The target is the putative transcriptional regulator YdeE.

Target sequence: MQLQLIQQIRTNNFDDEQVMDKIKTMWQEASKELTEHTSDIYGVYYDYESDYKGDYSLGVGILGDETPVIAISPSENYKVFPVDHKDEQGIMKAWSKIWKLEEEGTLHRVYTVDFEKYAPNGEIEIHIAVKE

Starting binder: SGATKEYRNLLLRQASIFTILARIDHFLKENTKESKKKALRVAKHGISVIKELVEQVPEVPMTDADKEFIQYAKDLIKELEGQ

Here is the predicted structure of the unmutated complex.
Amino acid sequence: MQLQLIQQIRTNNFDDEQVMDKIKTMWQEASKELTEHTSDIYGVYYDYESDYKGDYSLGVGILGDETPVIAISPSENYKVFPVDHKDEQGIMKAWSKIWKLEEEGTLHRVYTVDFEKYAPNGEIEIHIAVKE
Amino acid sequence: SGATKEYRNLLLRQASIFTILARIDHFLKENTKESKKKALRVAKHGISVIKELVEQVPEVPMTDADKEFIQYAKDLIKELEGQ
């Protein structure tokens, strides 16, 4: 699967005091470019320095092959976390669960490429690259 | 359509709240005078971020999650400033 990136940033969840402003601006600029887009939209996490505490790149992607492109290998193993889109805290709860499972040693992340998939019908999934 | 714009704004609010709360929790767990100052700054900035997102798409009012976050952040600011 190939994701062409519309917008991208480099940040750190804890050390970058601008993380929320960067994420907000990234999505706002992507939304301007995607006004006529009616298919899946992706939040793409890539170029991890280490784990979720390290620096990483975040992009807004759509299916396509126009550069810059992030390739997701068909041989990569993913664990899929569905998000209850009717829950006002659904995305937050899903990421919180992912981080907890990792810290407990029950989710073995490989930190290649992770992504959120936003379907036109409102369904949301978080795909986490895993060892197995 | 505008429904797509409204939906994306709601998702951005959720992601923002998660990141803000994760940063606050991280700094509070460090439990130093300096990390408490960082948590205070994150809480204040976080309120501003959420209020700005709400204002940008007035068709989507504050959700219960937005209100709960803002109340939590205000209470935390009061606690940290009062020691």
């Amino acid at each position: 699967m190939q994701l062409q990136l519309i917008q991208q940033i480099r940040t750190n969840n804890f050390d970058d005091e601008q993380v929320m402003d960067k994420i907000k601006t990234m999505w706002q600029e992507a939304s301007k470019e995607l006004t006529e887009h009616t298919s899946d939209i992706y939040g793409v996490y890539y170029d991890y320095e280490s784990d979720y505490k390290g620096d990483y790149s975040l992009g807004v992607g759509i299916l396509g092959d126009e550069t810059p492109v992030i390739a997701i290998s068909p041989s990569e193993n993913y664990k899929v976390f569905p998000v209850d889109h009717k829950d006002e805290q659904g995305i937050m709860k899903a990421w919180s669960k992912i981080w907890k499972l990792e810290e407990e040693g029950t989710l073995h992340r490989v930190y290649t490429v992770d992504f959120e998939k936003y379907a036109p019908n409102g369904e949301i999934e978080i795909h986490i690259a895993v060892k197995e | 359509s505008g429904a797509t714009k409204e939906y994306r704004n709601l998702l951005l609010r959720q992601a923002s709240i998660f990141t803000i709360l994760a940063r606050i929790d991280h700094f509070l767990k460090e439990n130093t005078k300096e990390s408490k100052k960082k948590a205070l700054r994150v809480a204040k900035h976080g309120i501003s971020v959420i209020k700005e997102l709400v204002e940008q798409v007035p068709e989507v009012p504050m959700t219960d999650a937005d209100k709960e976050f803002i109340q939590y952040a205000k209470d935390l600011i009061k606690e940290l400033e009062g020691q």

Every structure and effect on binding here is computed, a presumably reasonable estimate rather than a measurement.

## Candidate 1: I20A

Ile20, on the binder's first helix, rests against target Met20 and is shortened to alanine. The modelled interface improves greatly, and I20A is carried forward. Ala20 still reaches Met20, while binder Ile17 gains contact with target Met92 and binder Leu12 loses target Ile23. The smaller side chain probably gives Met20 room and lets the helix settle.

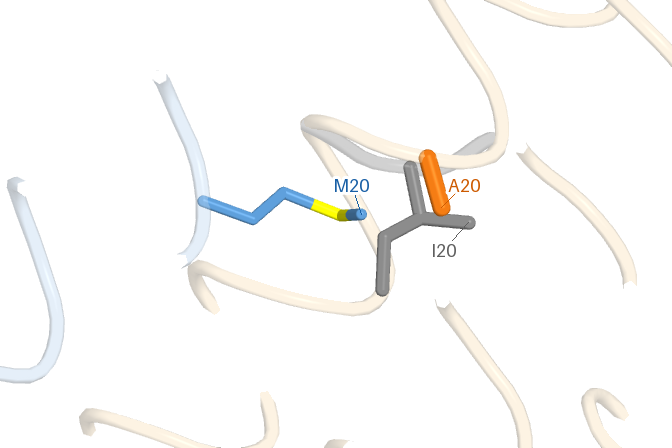
I20A beside target Met20, with the old side chain gray, the new one orange and target residues blue. Each close-up shows one of several predicted models, with close polar atoms joined by dashes; the text follows the consensus of the predictions, so the two can differ.

## Candidate 2: R8L/F27K

Two first-helix residues change: Arg8, which grazes target Ser31 and Ile41, and Phe27, which grazes target Phe14. The pair ranks far worse than the running best and is dropped. Leu8 lies against target Trp27, and Lys27 only skims target Phe14 and Asp15. Losing the hydrophobic ring at position 27 may be costly, but the two effects cannot be separated.

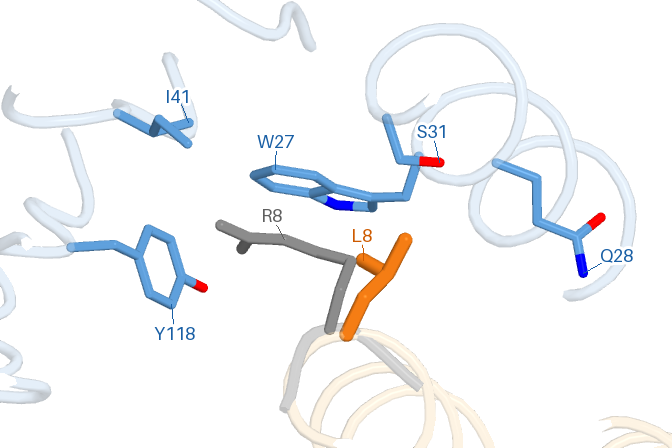
R8L among target Trp27, Gln28, Ser31, Ile41 and Tyr118.

## Candidate 3: A15K

Lysine replaces Ala15, a first-helix residue with no consistent target contact. This candidate outperforms the running best in silico and takes its place. Lys15 lies along target Trp27, forms a salt bridge with Glu116 and hydrogen-bonds to Tyr118, although binder Glu68 loses its hydrogen bond to target Gln89. Lysine seems to suit this site, offering a hydrocarbon stem to the ring and a charged tip to the polar groups.

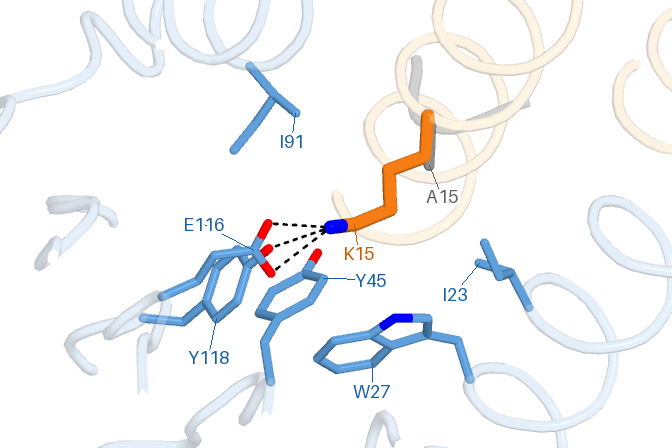
A15K with target Trp27, Tyr45, Glu116 and Tyr118.

## Candidate 4: V49K

Val49, on the binder's second helix, contacts target Met20 and becomes lysine. The change is predicted to be severely damaging, so valine stays. Lys49 pairs with target Asp21 but sits near the like-charged target Lys24. Binder Ala20 loses Met20, and binder Arg23 and His45 lose hydrogen bonds to target Asp16 and Asp21, respectively. A new salt bridge apparently cannot offset repulsion and disrupted hydrophobic packing.

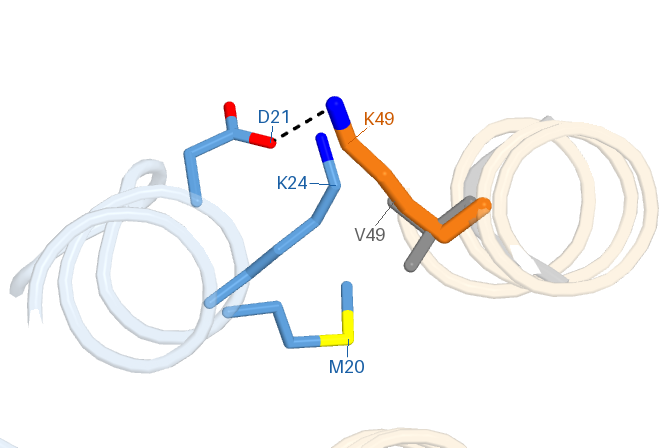
V49K near target Met20, Asp21 and Lys24.

## Candidate 5: G46E

Gly46, also on the second helix, lies just within reach of target Met20. With glutamate there, the modelled interface deteriorates, and the change is discarded. Glu46 itself hardly engages Met20, which leaves binder Ala20 and Val49 and meets binder Val42. Contacts appear with target Ile91 and Gln89, but the added bulk and charge probably unseat the methionine.

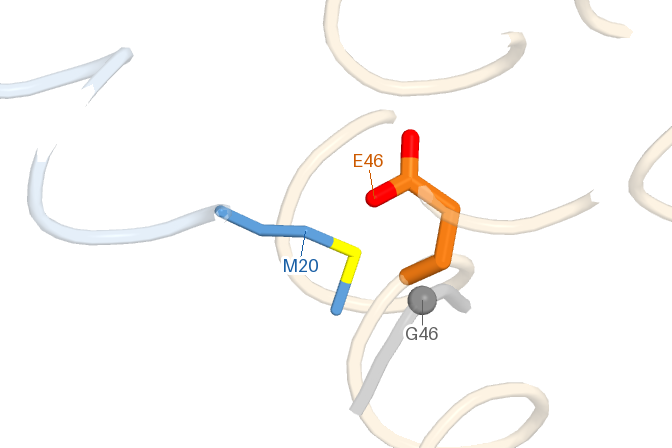
G46E next to target Met20.

## Candidate 6: E52W

Tryptophan replaces second-helix Glu52, the salt-bridge partner of target Lys24. The candidate underperforms in silico and is set aside. Trp52 only brushes Lys24, and binder Gln56 loses its hydrogen bond to target Gln28. The likely cost is giving up two polar interactions for a ring that finds little to cover.

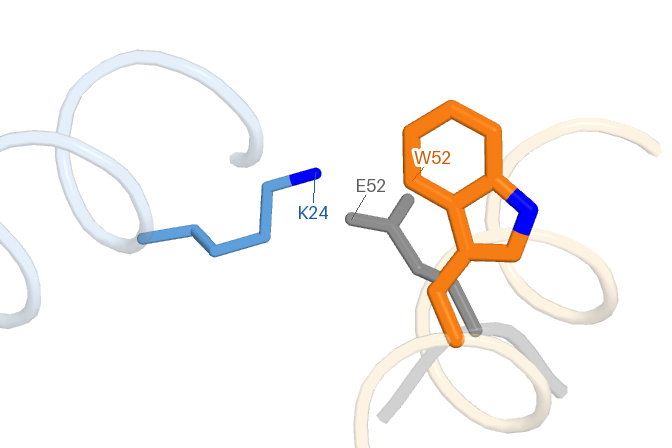
E52W beside target Lys24.

## Candidate 7: R23Y

First-helix Arg23 hydrogen-bonds to the backbone of target Asn13, Phe14 and Asp16 and leans on Asn13 and Val19. Tyrosine in its place ranks far worse, so arginine remains. The prediction yields no reliable arrangement from which to read new contacts. Presumably a single hydroxyl cannot replace arginine's several hydrogen-bond donors along this target loop.

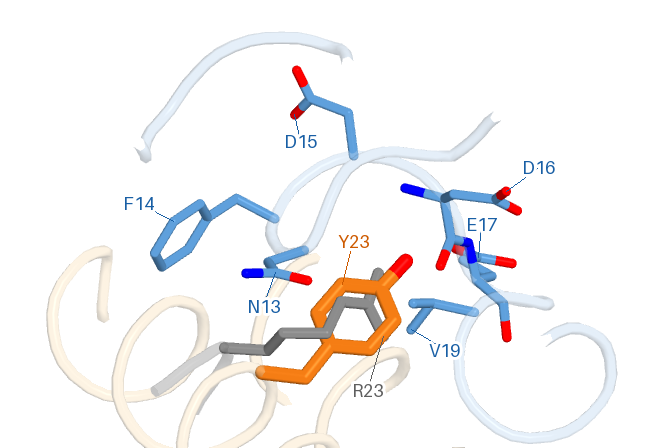
R23Y with target Asn13, Phe14, Asp16 and Val19.

## Candidate 8: A22R

Ala22 sits against target Trp99 from the first helix and becomes arginine. The change is predicted to be tolerated, with no clear gain, and is not kept. Arg22 retains the Trp99 contact and adds a salt bridge to target Glu103. That pairing may only just repay the cost of immobilizing a long, flexible side chain.

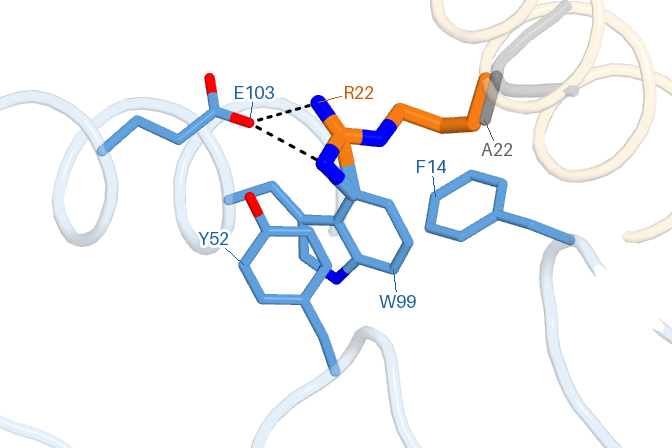
A22R among target Phe14, Tyr52, Trp99 and Glu103.

## Candidate 9: Y7N/Q14K

On the first helix, Tyr7 hydrogen-bonds to the backbone of target Gly122, while Gln14 nestles against target Glu88, Gln89 and Ile91 and bonds to the backbone of Glu88, Gly90, Ile91 and Met92. With both replaced, the modelled interface deteriorates sharply, and neither change is kept. Asn7 has no lasting contact, Lys14 merely touches Glu88, and binder Ile17 loses Met92. Lysine cannot both donate and accept hydrogen bonds as glutamine does, a plausible cause, though Y7N may contribute.

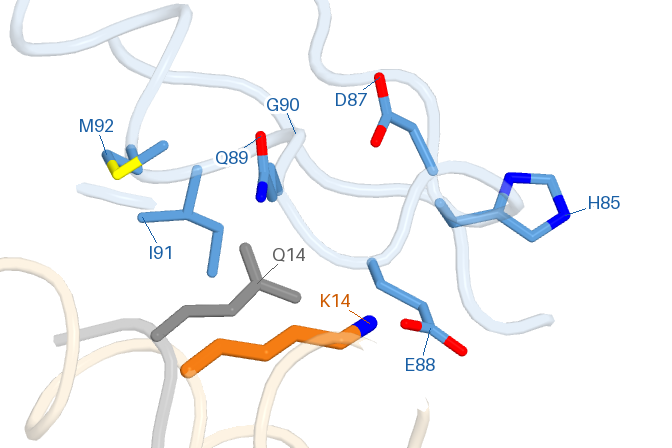
Q14K with target Glu88, Gln89, Gly90, Ile91 and Met92.

## Candidate 10: F27Y

Binder Phe27, in marginal contact with target Phe14, gains a hydroxyl. The result ranks worse than the running best and is dropped. Tyr27 adds a hydrogen bond to the Phe14 backbone, so the contacts do not explain the decline.

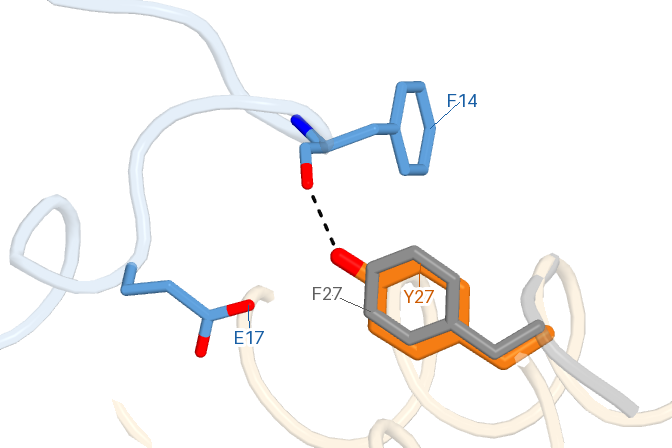
F27Y near target Phe14 and Glu17.

## Candidate 11: R8K/L11M

Binder Arg8, grazing target Ser31 and Ile41, becomes lysine, while first-helix Leu11, seated against target Ile91, Tyr118 and Ile124, becomes methionine. The pair ranks about level, leaving the running best unchanged. Lys8 keeps the same faint contacts, and Met11 trades Ile124 for target Trp27. Binder Lys15 loses Trp27 and shifts its hydrogen bond from target Tyr118 to Tyr45, and binder Arg23 loses its bond to target Asp16. These gains and losses may roughly cancel.

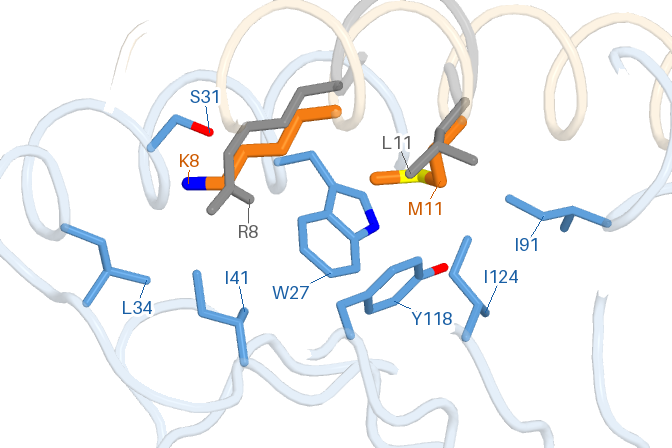
R8K/L11M with target Trp27, Ser31, Ile41, Ile91, Tyr118 and Ile124.

## Candidate 12: R8S

Binder Arg8, still only skimming target Ser31 and Ile41, is shortened to serine. The modelled interface is essentially unchanged, and the running best stands. Ser8 retains just a faint contact with Ser31, suggesting that arginine's length and charge contribute little here.

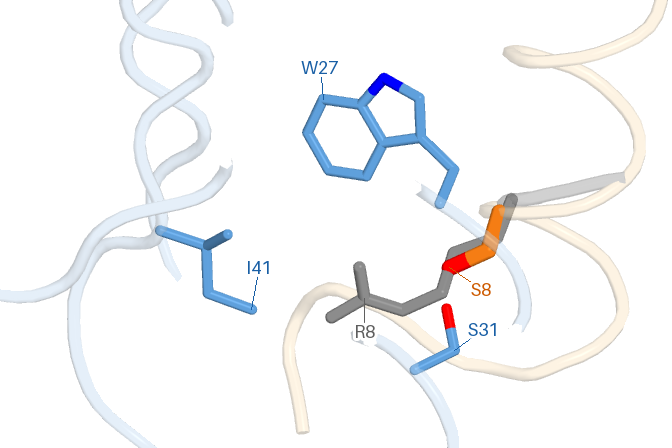
R8S near target Trp27, Ser31 and Ile41.

## Candidate 13: S16F

Phenylalanine replaces Ser16, a first-helix residue at the fringe of target Met20. This is predicted to be damaging and is not adopted. Phe16 presses against Met20, which gains contact with binder Val42 and loses binder Val49. As with G46E, extra bulk seems to push the methionine from its preferred seat.

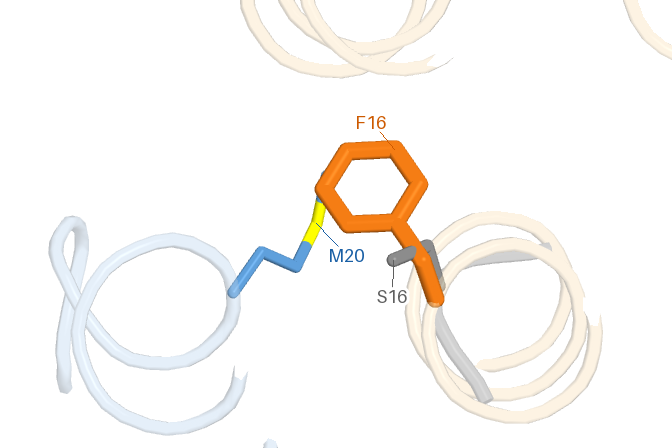
S16F beside target Met20.

## Candidate 14: H45A

Second-helix His45 lies against target Met20 and Asp21 and hydrogen-bonds to the latter. The alanine variant underperforms in silico, so histidine stays. Ala45 scarcely reaches Met20, the hydrogen bond disappears, and binder Ala20 and Val49 also lose Met20. Histidine probably forms one wall of the pocket holding this methionine.

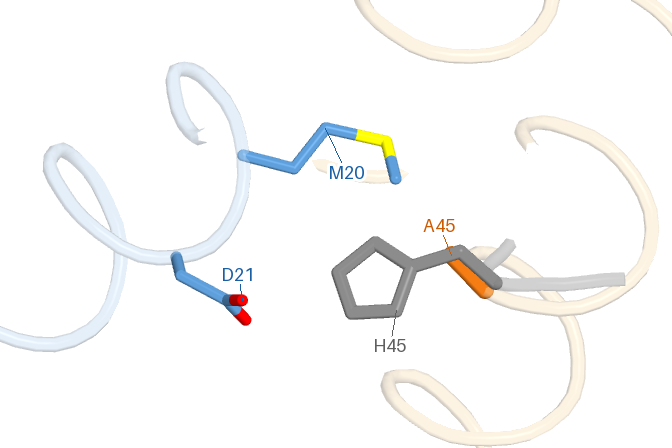
H45A with target Met20 and Asp21.

## Candidate 15: F18Q/H45Q

Glutamine replaces both first-helix Phe18, which fits against target Met92, Trp95, Ser96 and Trp99, and binder His45, the partner of target Met20 and Asp21. The candidate ranks far worse and is discarded. Its modelled placement is too uncertain to assign contacts. Removing a ring from a largely hydrophobic patch is a likely cost, but the share of each change is unknown.

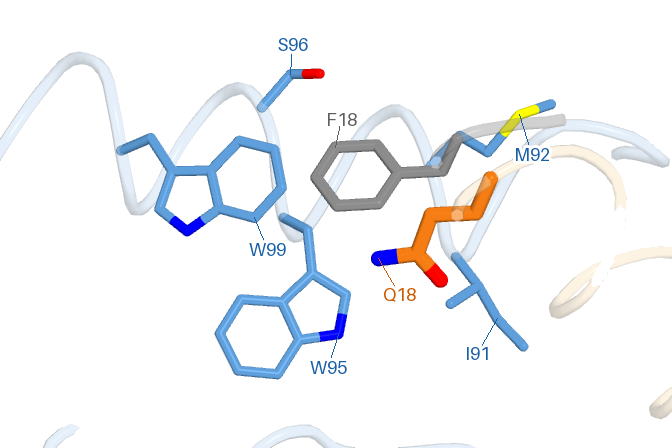
F18Q among target Ile91, Met92, Trp95, Ser96 and Trp99.

## Candidate 16: A20V

Binder Ala20, in contact with target Met20, grows to valine. The modelled interface deteriorates, and alanine is retained. Val20 still meets Met20, as binder Ser16 now does, and binder Ala65 and Glu68 pick up target Glu88 and Gln89, respectively. Despite these additions, valine joins isoleucine in ranking below alanine, suggesting that branched side chains crowd this spot.

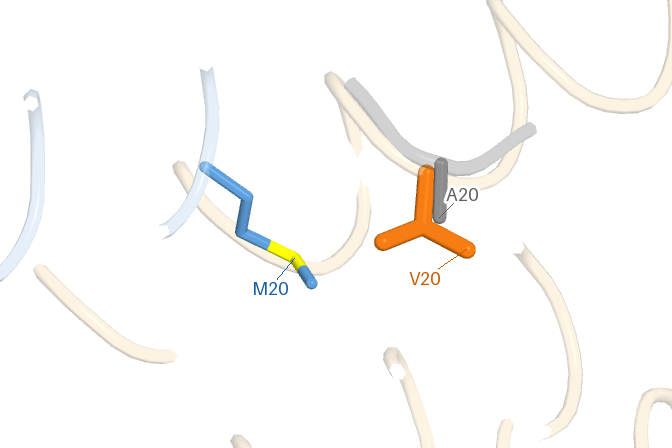
A20V next to target Met20.

## Candidate 17: A3Y/R8F

Aromatic residues replace Ala3, in the binder's N-terminal loop with no consistent target contact, and Arg8, which grazes target Ser31 and Ile41. The pair is predicted to be advantageous and becomes the running best. Tyr3 lies against target His37, Ser39, Ile41, Ala119 and Pro120 and hydrogen-bonds to the backbone of Ser39 and Tyr118. Phe8 covers target Trp27, Ser31, Leu34 and Ile41. Binder Leu11 gains Trp27, while binder Tyr7 loses its bond to target Gly122. The rings appear to extend the interface over underused surface, though neither is tested alone.

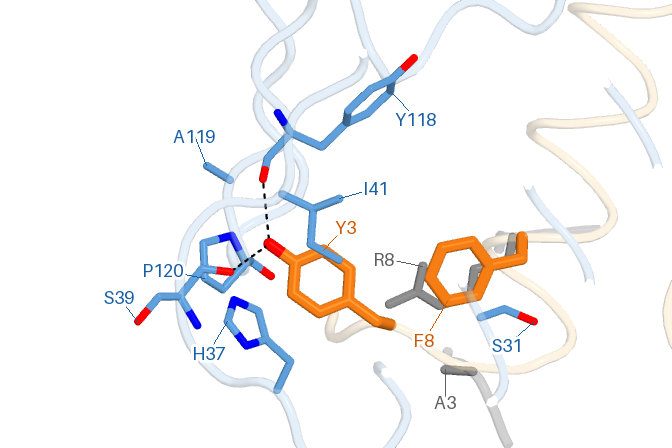
A3Y/R8F, with the old binder laid onto the new pose, near target Ser31, His37, Ser39, Ile41, Tyr118 and Pro120.

## The best design

The overall best carries A3Y/R8F/A15K/I20A. It ranks far better than the start, and its interface is predicted with confidence.

Final binder: SGYTKEYFNLLLRQKSIFTALARIDHFLKENTKESKKKALRVAKHGISVIKELVEQVPEVPMTDADKEFIQYAKDLIKELEGQ

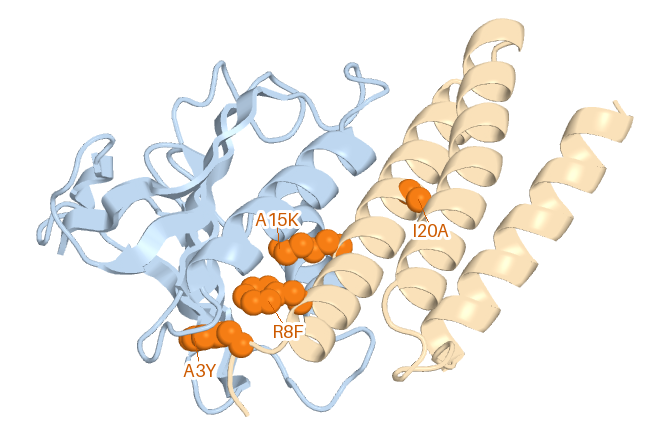
The final complex, with the target pale blue, the binder pale orange and side chains that differ from the start as orange spheres.

## What the predictions favor

The binder's first helix carries most of the modelled interface. The predictions favor hydrophobic side chains facing the target's tryptophans: binder Phe8, Leu11 and Leu12 at Trp27, and binder Phe18 at Trp95 and Trp99, with binder Tyr3 extending the contact area. Support for these comes from contacts and paired changes.

Around target Met20, they favor a close-fitting pocket, with small residues at binder positions 16, 20 and 46 and walls formed by His45 and Val49. Favored polar residues have matching partners: binder Lys15 with target Glu116 and Tyr118, binder Glu52 with target Lys24, and binder Gln14 and Arg23 with the target backbone.

The predictions disfavor added bulk or charge around Met20, replacing those polar anchors, and a more polar residue in place of binder Phe27. An extra salt bridge or hydrogen bond does not by itself ensure better predicted binding.